# Editing a nanobody against a phosphoribosylaminoimidazole carboxylase subunit

The target is the ATPase subunit of phosphoribosylaminoimidazole carboxylase from Epsilonproteobacteria, or possibly one domain of it.

Target sequence: MKNSNLFEIEQLPQIDSEIFETLIKHKNVTVKKIISNTLKTPQTFVQEEDEFVVLLKGCAKIEINGEIKKLKAGDWLFIPANTTHTLIKTKKTAVWLAVYIY

The site centers on a strand, Gln43 to Phe45, and the loop that follows, Val46 to Glu49. Neighboring strands contribute Glu18, Phe20, Thr30, Lys32, Ile34 and Tyr100, and another loop adds Asn82 and Thr84.

The binder is a 125-residue nanobody, numbered sequentially along its chain.

Starting sequence: QVQLVESGGGSVQAGGSLRLSCAASGNVSILNFLGWFRQGPGKEREGVASIGTRSGNPYYTDSVKGRFTISQDNAKNTIYLQMNSLKPEDTAMYFCAGQSGPRRNLFNPQYFDYWGRGTQVTVSS

This is the structural model for those sequences.
Amino acid sequence: MKNSNLFEIEQLPQIDSEIFETLIKHKNVTVKKIISNTLKTPQTFVQEEDEFVVLLKGCAKIEINGEIKKLKAGDWLFIPANTTHTLIKTKKTAVWLAVYIY
Amino acid sequence: QVQLVESGGGSVQAGGSLRLSCAASGNVSILNFLGWFRQGPGKEREGVASIGTRSGNPYYTDSVKGRFTISQDNAKNTIYLQMNSLKPEDTAMYFCAGQSGPRRNLFNPQYFDYWGRGTQVTVSS
């Protein structure tokens, strides 16, 4: 018998990288767990979907629309479709829950 | 299963132009983002340009902005890279790559799941 827990890390990605796990893919919604291990190289993303994302563990720095946002565990963002955003860095291991709505 | 096949590579003098093509086949409907990467001798693979397949929005690295144009023909499941004002520094193997799913990194190769074999571009001085 096993429990599903967002904080459980089965495999830690290498430093300066991320791994992704799709938790739910249902109709127009995709839910992913993202683990970022000490990101130091800025990563720029864009989605054609709307995105709600919450930081569950760790700290992160993100640039959106020219504004830098510093996130701690519990903080969330809504990123509208087709909005470029840059994940500048994360502290240690960051765990995210992301919901994409199309 | 998705296949990506590049064409249009070759040799050209500095200041010249080339147009690369990348034809996608197989289960192409899963591709949400396509792009071009390049790898020069002794260098790491780097992003060049990318495009959202639904939005049509193009993205460019600073080193090629203004000189290269990415475009798509959805009817043919093909993207193009028009390369103008070529420099010897543009000499590289050029790869077509694709992402599926909602998360799209503009230029980091670790985020692209599908890759072509590459086509060589050589720019002589």
């Amino acid at each position: 018998m096993k429990n599903s827990n967002l904080f459980e890390i089965e495999q830690l990605p290498q430093i300066d990288s991320e791994i992704f796990e799709t938790l739910i893919k249902h109709k127009n919604v995709t839910v992913k767990k993202i683990i970022s291990n000490t990101l130091k190289t800025p990563q720029t993303f864009v989605q054609e979907e709307d995105e709600f994302v919450v930081l569950l563990k760790g700290c992160a720095k993100i640039e959106i629309n020219g504004e830098i946002k510093k996130l701690k565990a519990g903080d969330w963002l809504f990123i509208p479709a087709n909005t470029t955003h840059t994940l500048i860095k994360t502290k240690k291991t960051a765990v995210w829950l992301a919901v994409y709505i199309y | 299963q998705v296949q990506l096949v590049e064409s249009g590579g070759g040799s050209v003098q500095a200041g010249g132009s080339l147009r690369l093509s990348c034809a996608a086949s197989g289960n192409v409907s899963i591709l949400n983002f396509l792009g071009w990467f390049r790898q020069g001798p002794g260098k790491e693979r780097e992003g060049v340009a990318s495009i959202g397949t639904r939005s049509g929005n193009p993205y460019y690295t600073d080193s090629v902005k203004g000189r290269f144009t990415i475009s798509q023909d959805n009817a043919k499941n093909t993207i193009y890279l028009q390369m103008n004002s070529l420099k010897p520094e543009d000499t590289a193997m050029y790869f077509c790559a694709g992402q599926s799913g909602p998360r799209r990194n503009l230029f980091n190769p670790q985020y692209f799941d599908y890759w072509g074999r590459g086509t060589q571009v050589t720019v002589s001085s």

Every structure and binding outcome here comes from computation, with nothing measured. Each variant is built on and compared with the current lead, the best design so far. Edits always refer to the binder.

## CDR3 and CDR2 around Phe45 and Val46

The first variant, p.Tyr111Phe, is predicted to impair binding severely. In the starting design, Tyr111 of CDR3 hydrogen-bonds to the target's Glu18 and rests against Phe20 and Phe45. The variant cannot be placed reliably on the target, so its contacts are unknown. Since phenylalanine lacks only the hydroxyl, the bond to Glu18 probably matters.

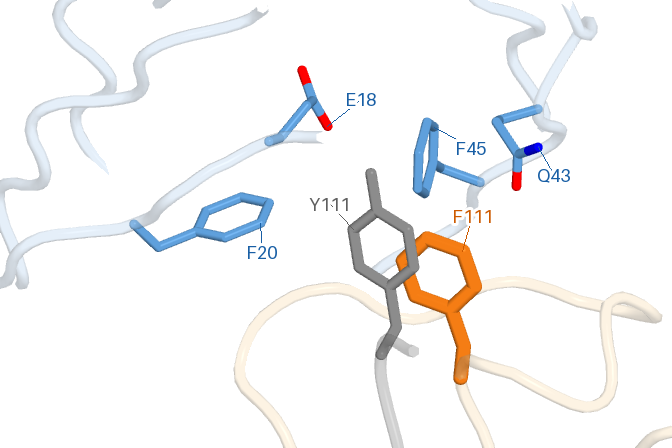
The p.Tyr111Phe edit near target Glu18, Phe20 and Phe45, with the old side chain gray, the new one orange and target residues blue. In every panel, a dashed line is a polar contact in that particular model; the discussion ignores those that don't recur across predictions.

Combining p.Tyr59Thr with p.Asn105Ser is computed to be highly unfavorable. Tyr59 in CDR2 lies against the target's Val46 and Thr84, while Asn105 in CDR3 hydrogen-bonds to Gln43 and touches Phe45. No dependable complex emerges. Both replacements are shorter and may fall short of these partners, but their effects cannot be separated here.

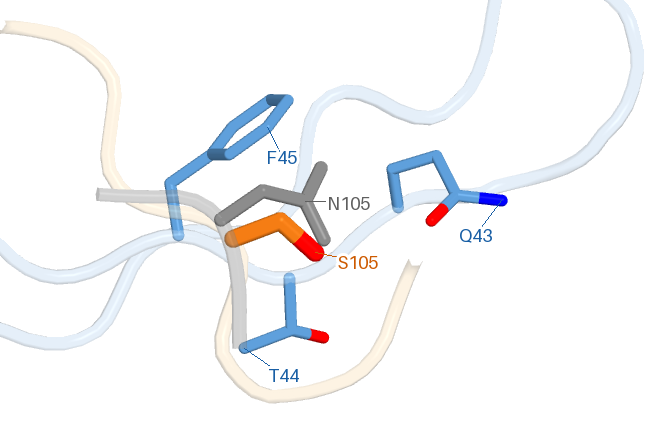
The p.Asn105Ser edit beside target Gln43, Thr44 and Phe45.

The pair p.Thr53Val and p.Tyr111Phe is expected to reduce affinity sharply. Thr53 in CDR2 only grazes the target's Glu48, and the variant's placement is uncertain. Removing the Tyr111 hydroxyl is already damaging in the models, so this says little about valine at 53.

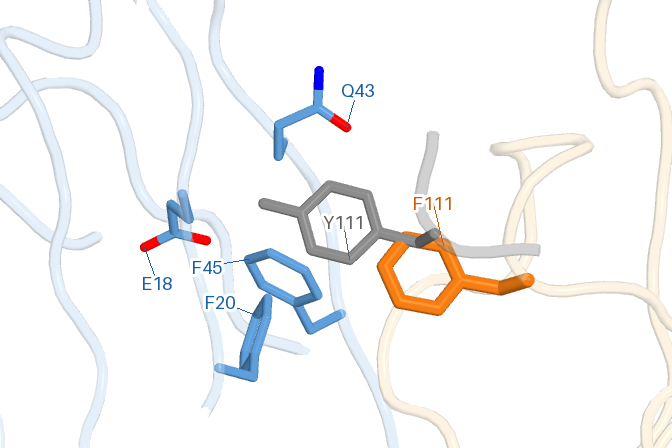
The p.Tyr111Phe edit with target Glu18, Phe20 and Phe45.

With p.Tyr111Asp, binding is predicted to weaken greatly, again without a trustworthy model of the complex. Aspartate removes the ring that meets the target's phenylalanines and would bring a negative charge toward Glu18. Taken with the phenylalanine result, this suggests that the position needs a ring and a hydrogen-bond donor together.

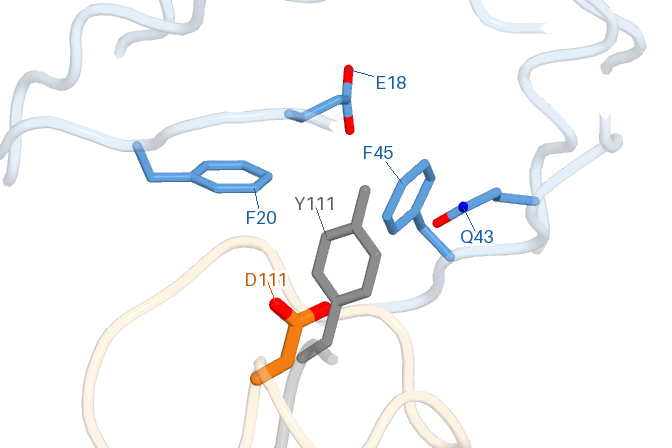
The p.Tyr111Asp edit near target Glu18, Phe20 and Phe45.

## The surroundings of Glu48 and Glu49

In CDR1, p.Asn32Ser is predicted to be tolerated, with essentially no change. Asparagine and serine both merely brush the target's Glu48, so there seems little to gain or lose. The current lead keeps Asn32.

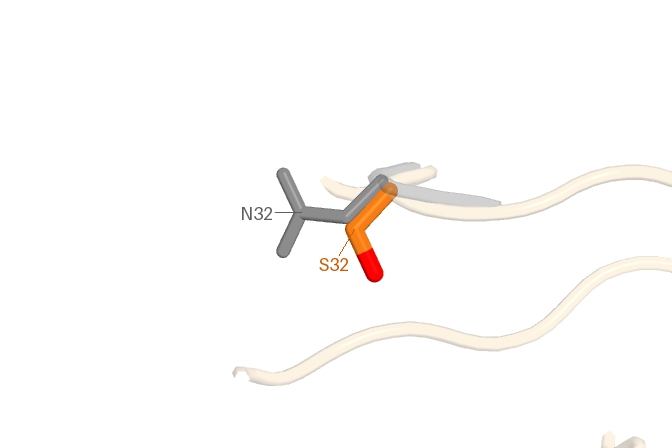
The p.Asn32Ser edit, with no target residue close enough to be drawn.

Together, p.Thr53Ser and p.Pro102Gly are predicted to impair binding. Thr53 is peripheral, whereas Pro102 in CDR3 sits against the target's Thr30, Lys32 and Tyr100. Glycine gives up that nonpolar surface and loosens the backbone. This is a plausible cause, though the edits are not tested apart and the resulting geometry is unreliable.

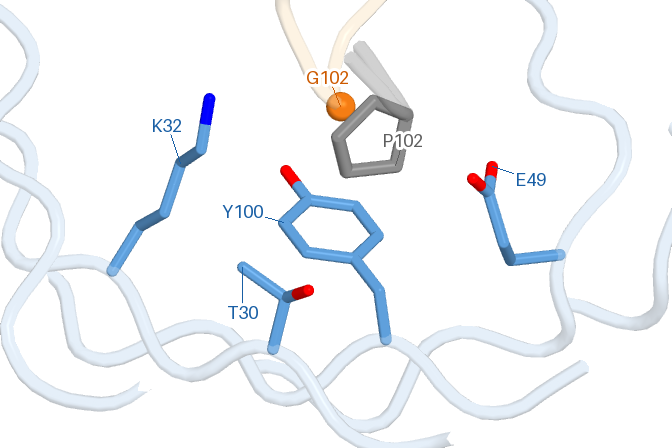
The p.Pro102Gly edit among target Thr30, Lys32, Glu49 and Tyr100.

A variant carrying p.Gly52His and p.Arg54Ser is predicted to be very damaging. In CDR2, Gly52 hardly reaches the target's Glu48. Arg54, however, forms a salt bridge with Glu49, makes a backbone hydrogen bond with Glu48, and leans on Glu48 and the target's Tyr102. Serine cannot supply a positive charge to this acidic patch, and histidine may fit poorly. With no credible bound arrangement, either could be responsible.

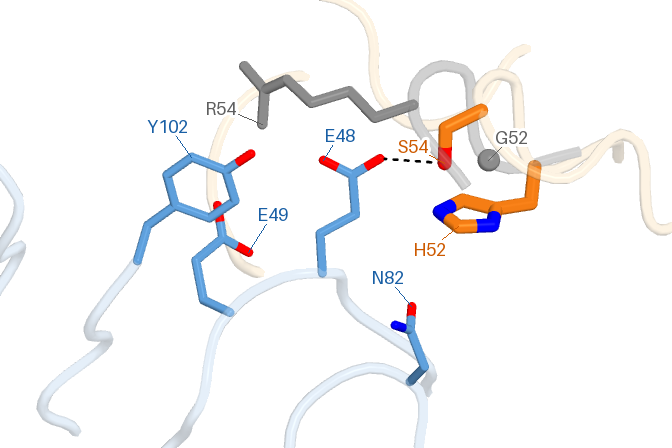
The p.Arg54Ser and p.Gly52His edits near target Glu48, Glu49 and Tyr102.

The combination of p.Gly52Leu and p.Pro102Ile is predicted to strengthen binding. Leu52 packs against the target's Val46 and Glu48, where glycine offered almost nothing. Ile102 keeps proline's contacts with Thr30 and Tyr100 and exchanges Lys32 for Glu49, while the binder's Ser55 stops packing on Glu48. Extra nonpolar surface may fill the interface better, although neither edit can take sole credit. Both enter the current lead.

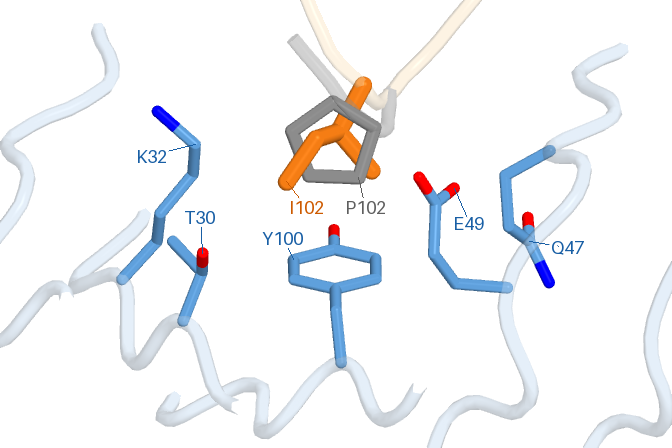
The p.Pro102Ile edit with target Thr30, Lys32, Glu49 and Tyr100.

## The edge from Gln43 to Val46

Introducing p.Arg104Val with p.Leu106Asn is expected to reduce affinity drastically. These CDR3 residues pair backbone to backbone with the target, Arg104 with Val46 and Leu106 with Thr44. Both side chains touch Val46, Leu106 also touches Thr44, and Arg104 forms salt bridges with Glu48 and Glu49. The variant has no reliable placement. Backbone bonds could in principle survive, so the altered shape, charge or polarity may be at fault.

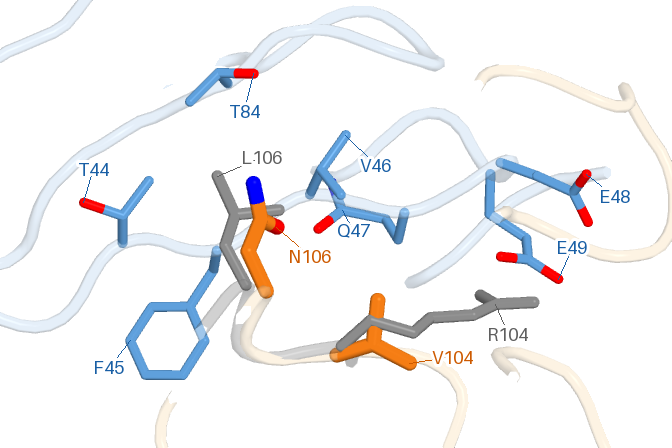
The p.Arg104Val and p.Leu106Asn edits along target Thr44, Val46, Glu48 and Glu49.

The edits p.Phe33Ser and p.Tyr59Ser are jointly computed to be strongly unfavorable. Phe33 in CDR1 contacts the target's Val46 in the starting design, and Tyr59 covers Val46 and Thr84. Small polar serines probably leave this surface poorly covered, though the model is too uncertain to show it.

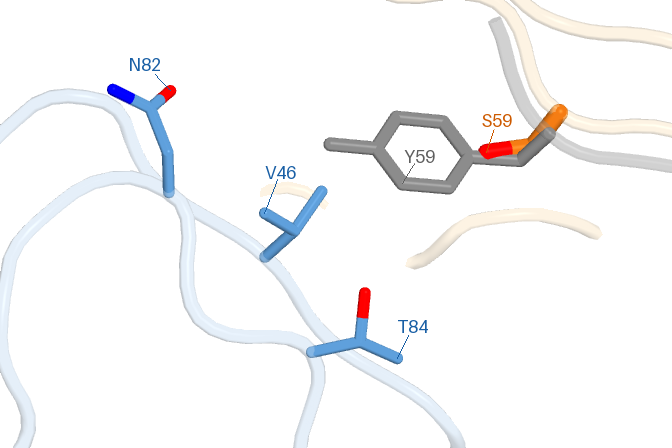
The p.Tyr59Ser edit near target Val46, Asn82 and Thr84.

On its own, p.Tyr59Gly is predicted to weaken binding greatly. The ring against the target's Val46 and Thr84 is gone, and no convincing complex forms. Glycine also adds flexibility, but every variant that shrinks residue 59 fares badly, which points to a need for bulk.

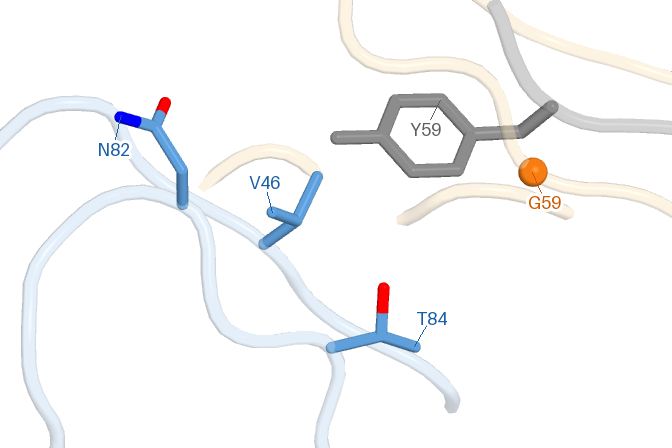
The p.Tyr59Gly edit beside target Val46 and Thr84.

Next, p.Asn105Thr is predicted to impair binding. Threonine still touches the target's Phe45 but loses the hydrogen bond to Gln43. The binder's adjacent Arg104 also loses its packing on Val46 and its salt bridge to Glu48. Asparagine's amide may therefore help seat this whole stretch of CDR3.

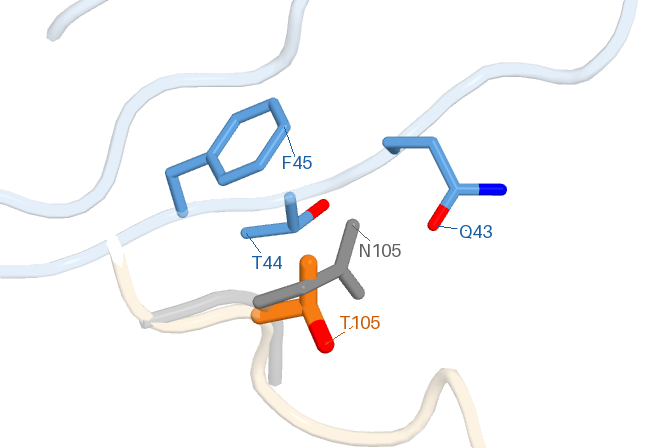
The p.Asn105Thr edit with target Gln43, Thr44 and Phe45.

## The Val46 loop and its flanks

The single edit p.Arg104Trp is expected to enhance affinity. Tryptophan keeps the backbone bond to the target's Val46 and spreads across Val46, Gln47 and Glu48. Arginine's salt bridges disappear, as does a backbone hydrogen bond between the binder's Ser55 and Glu48. Broad packing apparently outweighs charge pairing here, perhaps because exposed salt bridges compete with water. Trp104 joins the current lead.

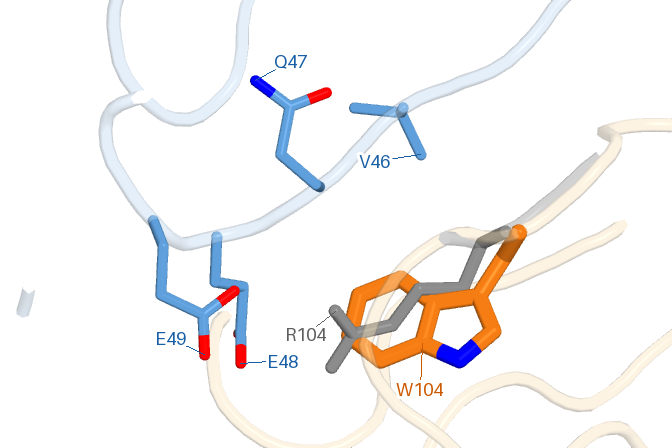
The p.Arg104Trp edit against target Val46, Gln47, Glu48 and Glu49.

Pairing p.Asn57Arg with p.Trp104Tyr is predicted to improve binding substantially. In CDR2, Arg57 packs against the target's Asn82, which asparagine scarcely reached. Tyr104 retains the backbone bond and packing at Val46 but no longer covers Gln47 or Glu48. These contacts do not explain so large a gain, and neither edit is isolated. Both are carried forward.

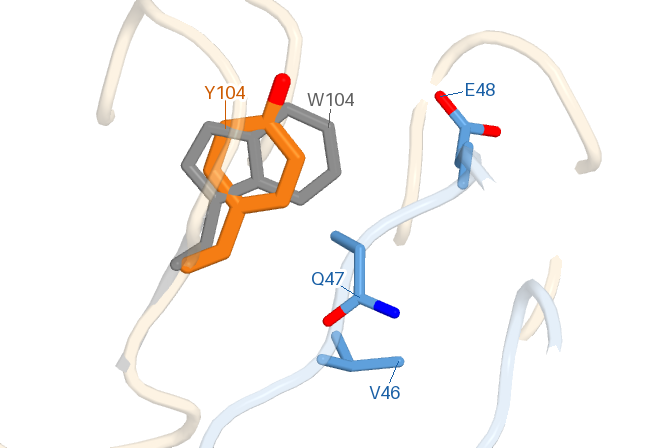
The p.Trp104Tyr edit beside target Val46, Gln47 and Glu48.

For p.Tyr104Thr, the computed effect is highly unfavorable. Threonine preserves the backbone pairing and even adds a hydrogen bond to the backbone of the target's Val46, but stops packing against that residue. The binder's Ile102 also shifts from Lys32, which it touches in the current lead, to Gln47. The added bond does not seem to compensate for losing a large side chain.

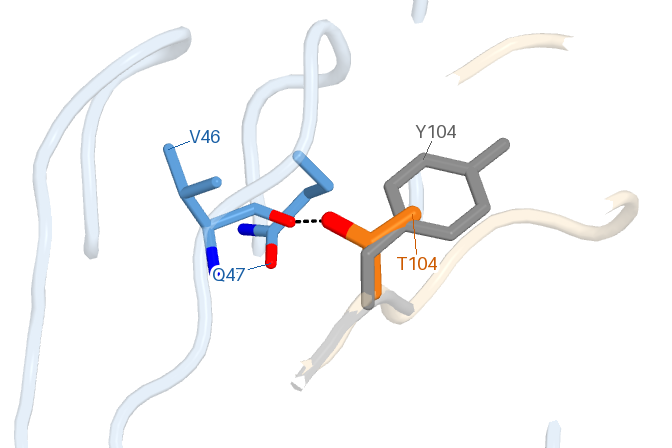
The p.Tyr104Thr edit near target Val46 and Gln47.

The edit p.Arg57Ile is predicted to leave binding about the same. Isoleucine meets the target's Asn82 as arginine does, suggesting that this contact needs no positive charge. Arg57 stays in the current lead.

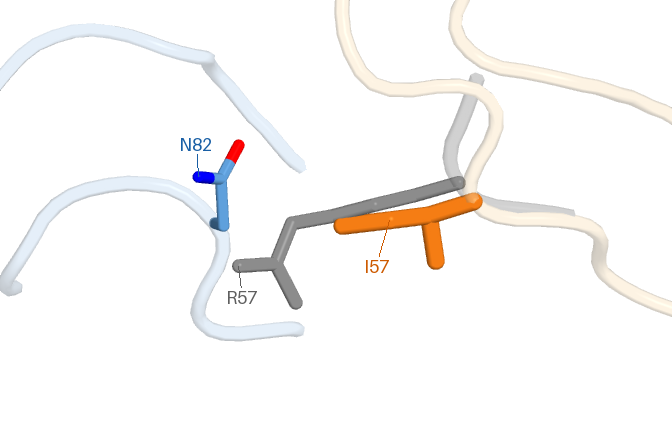
The p.Arg57Ile edit next to target Asn82.

Making p.Leu52His and p.Tyr104Ile together is predicted to be severely damaging. His52 still contacts the target's Val46 and Glu48, and Ile104 keeps both the backbone bond and the packing at Val46, so the contacts leave the drop unexplained. Histidine is more polar than leucine, and isoleucine, like valine and threonine, branches close to the backbone. Either feature may suit its position poorly.

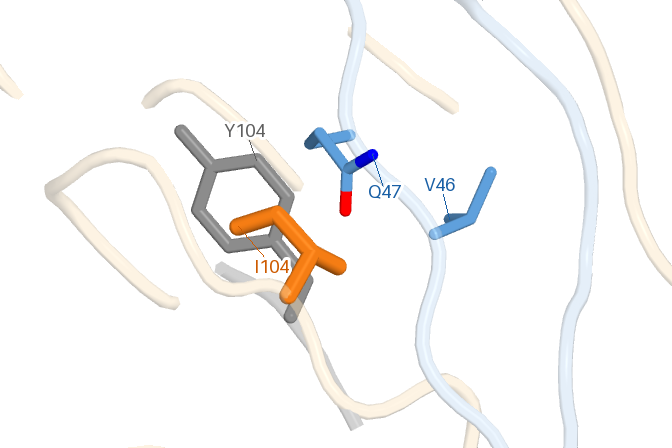
The p.Tyr104Ile edit with target Val46 and Gln47.

The pair p.Leu106Ser and p.Tyr111Phe is expected to reduce affinity greatly, and its bound geometry is uncertain. Serine removes the nonpolar side chain lying on the target's Thr44 and Val46, while phenylalanine cannot hydrogen-bond to Glu18. The latter edit was harmful alone in the starting design, so serine's share is unknown.

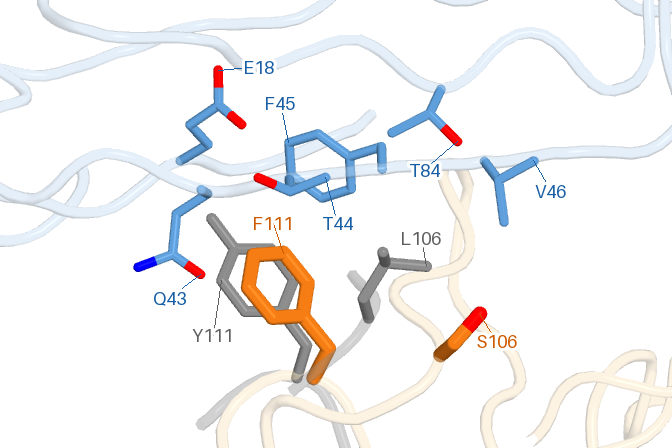
The p.Tyr111Phe and p.Leu106Ser edits near target Glu18, Thr44, Phe45 and Val46.

## The complete interface

The best design overall carries p.Gly52Leu, p.Asn57Arg, p.Pro102Ile and p.Arg104Tyr. It is predicted to bind far better than the starting design, with a confidently modelled interface.

Final sequence: QVQLVESGGGSVQAGGSLRLSCAASGNVSILNFLGWFRQGPGKEREGVASILTRSGRPYYTDSVKGRFTISQDNAKNTIYLQMNSLKPEDTAMYFCAGQSGIRYNLFNPQYFDYWGRGTQVTVSS

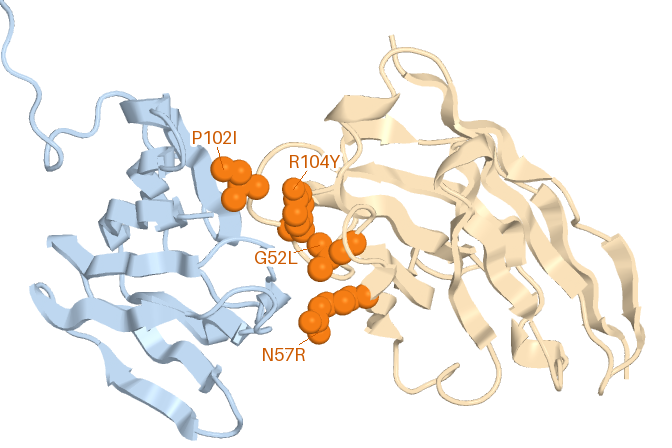
The final complex, with the target pale blue, the binder pale orange and side chains that differ from the start as orange spheres.

The predictions favor a binder whose residues 104 and 106 pair with the backbone of the target's Val46 and Thr44, with large side chains enclosing Val46. These are tyrosine at 59, an aromatic at 104 and, on evidence from paired edits only, leucines at 52 and 106. Isoleucine at 102, also introduced in a pair, covers the target's Thr30, Lys32 and Tyr100.

Around this core, the models favor specific polar partners: the binder's Tyr111 for Glu18 and Asn105 for Gln43. The final model also retains Arg103 against Glu18, Asn108 against Gln43, and Arg54 and Ser55 at the acidic loop, although none of these is tested alone. Position 32 accepts asparagine or serine, and position 57 arginine or isoleucine.

The predictions argue against removing the hydroxyl at 111, shrinking residue 59, replacing the amide at 105, or placing a compact, branched side chain at 104.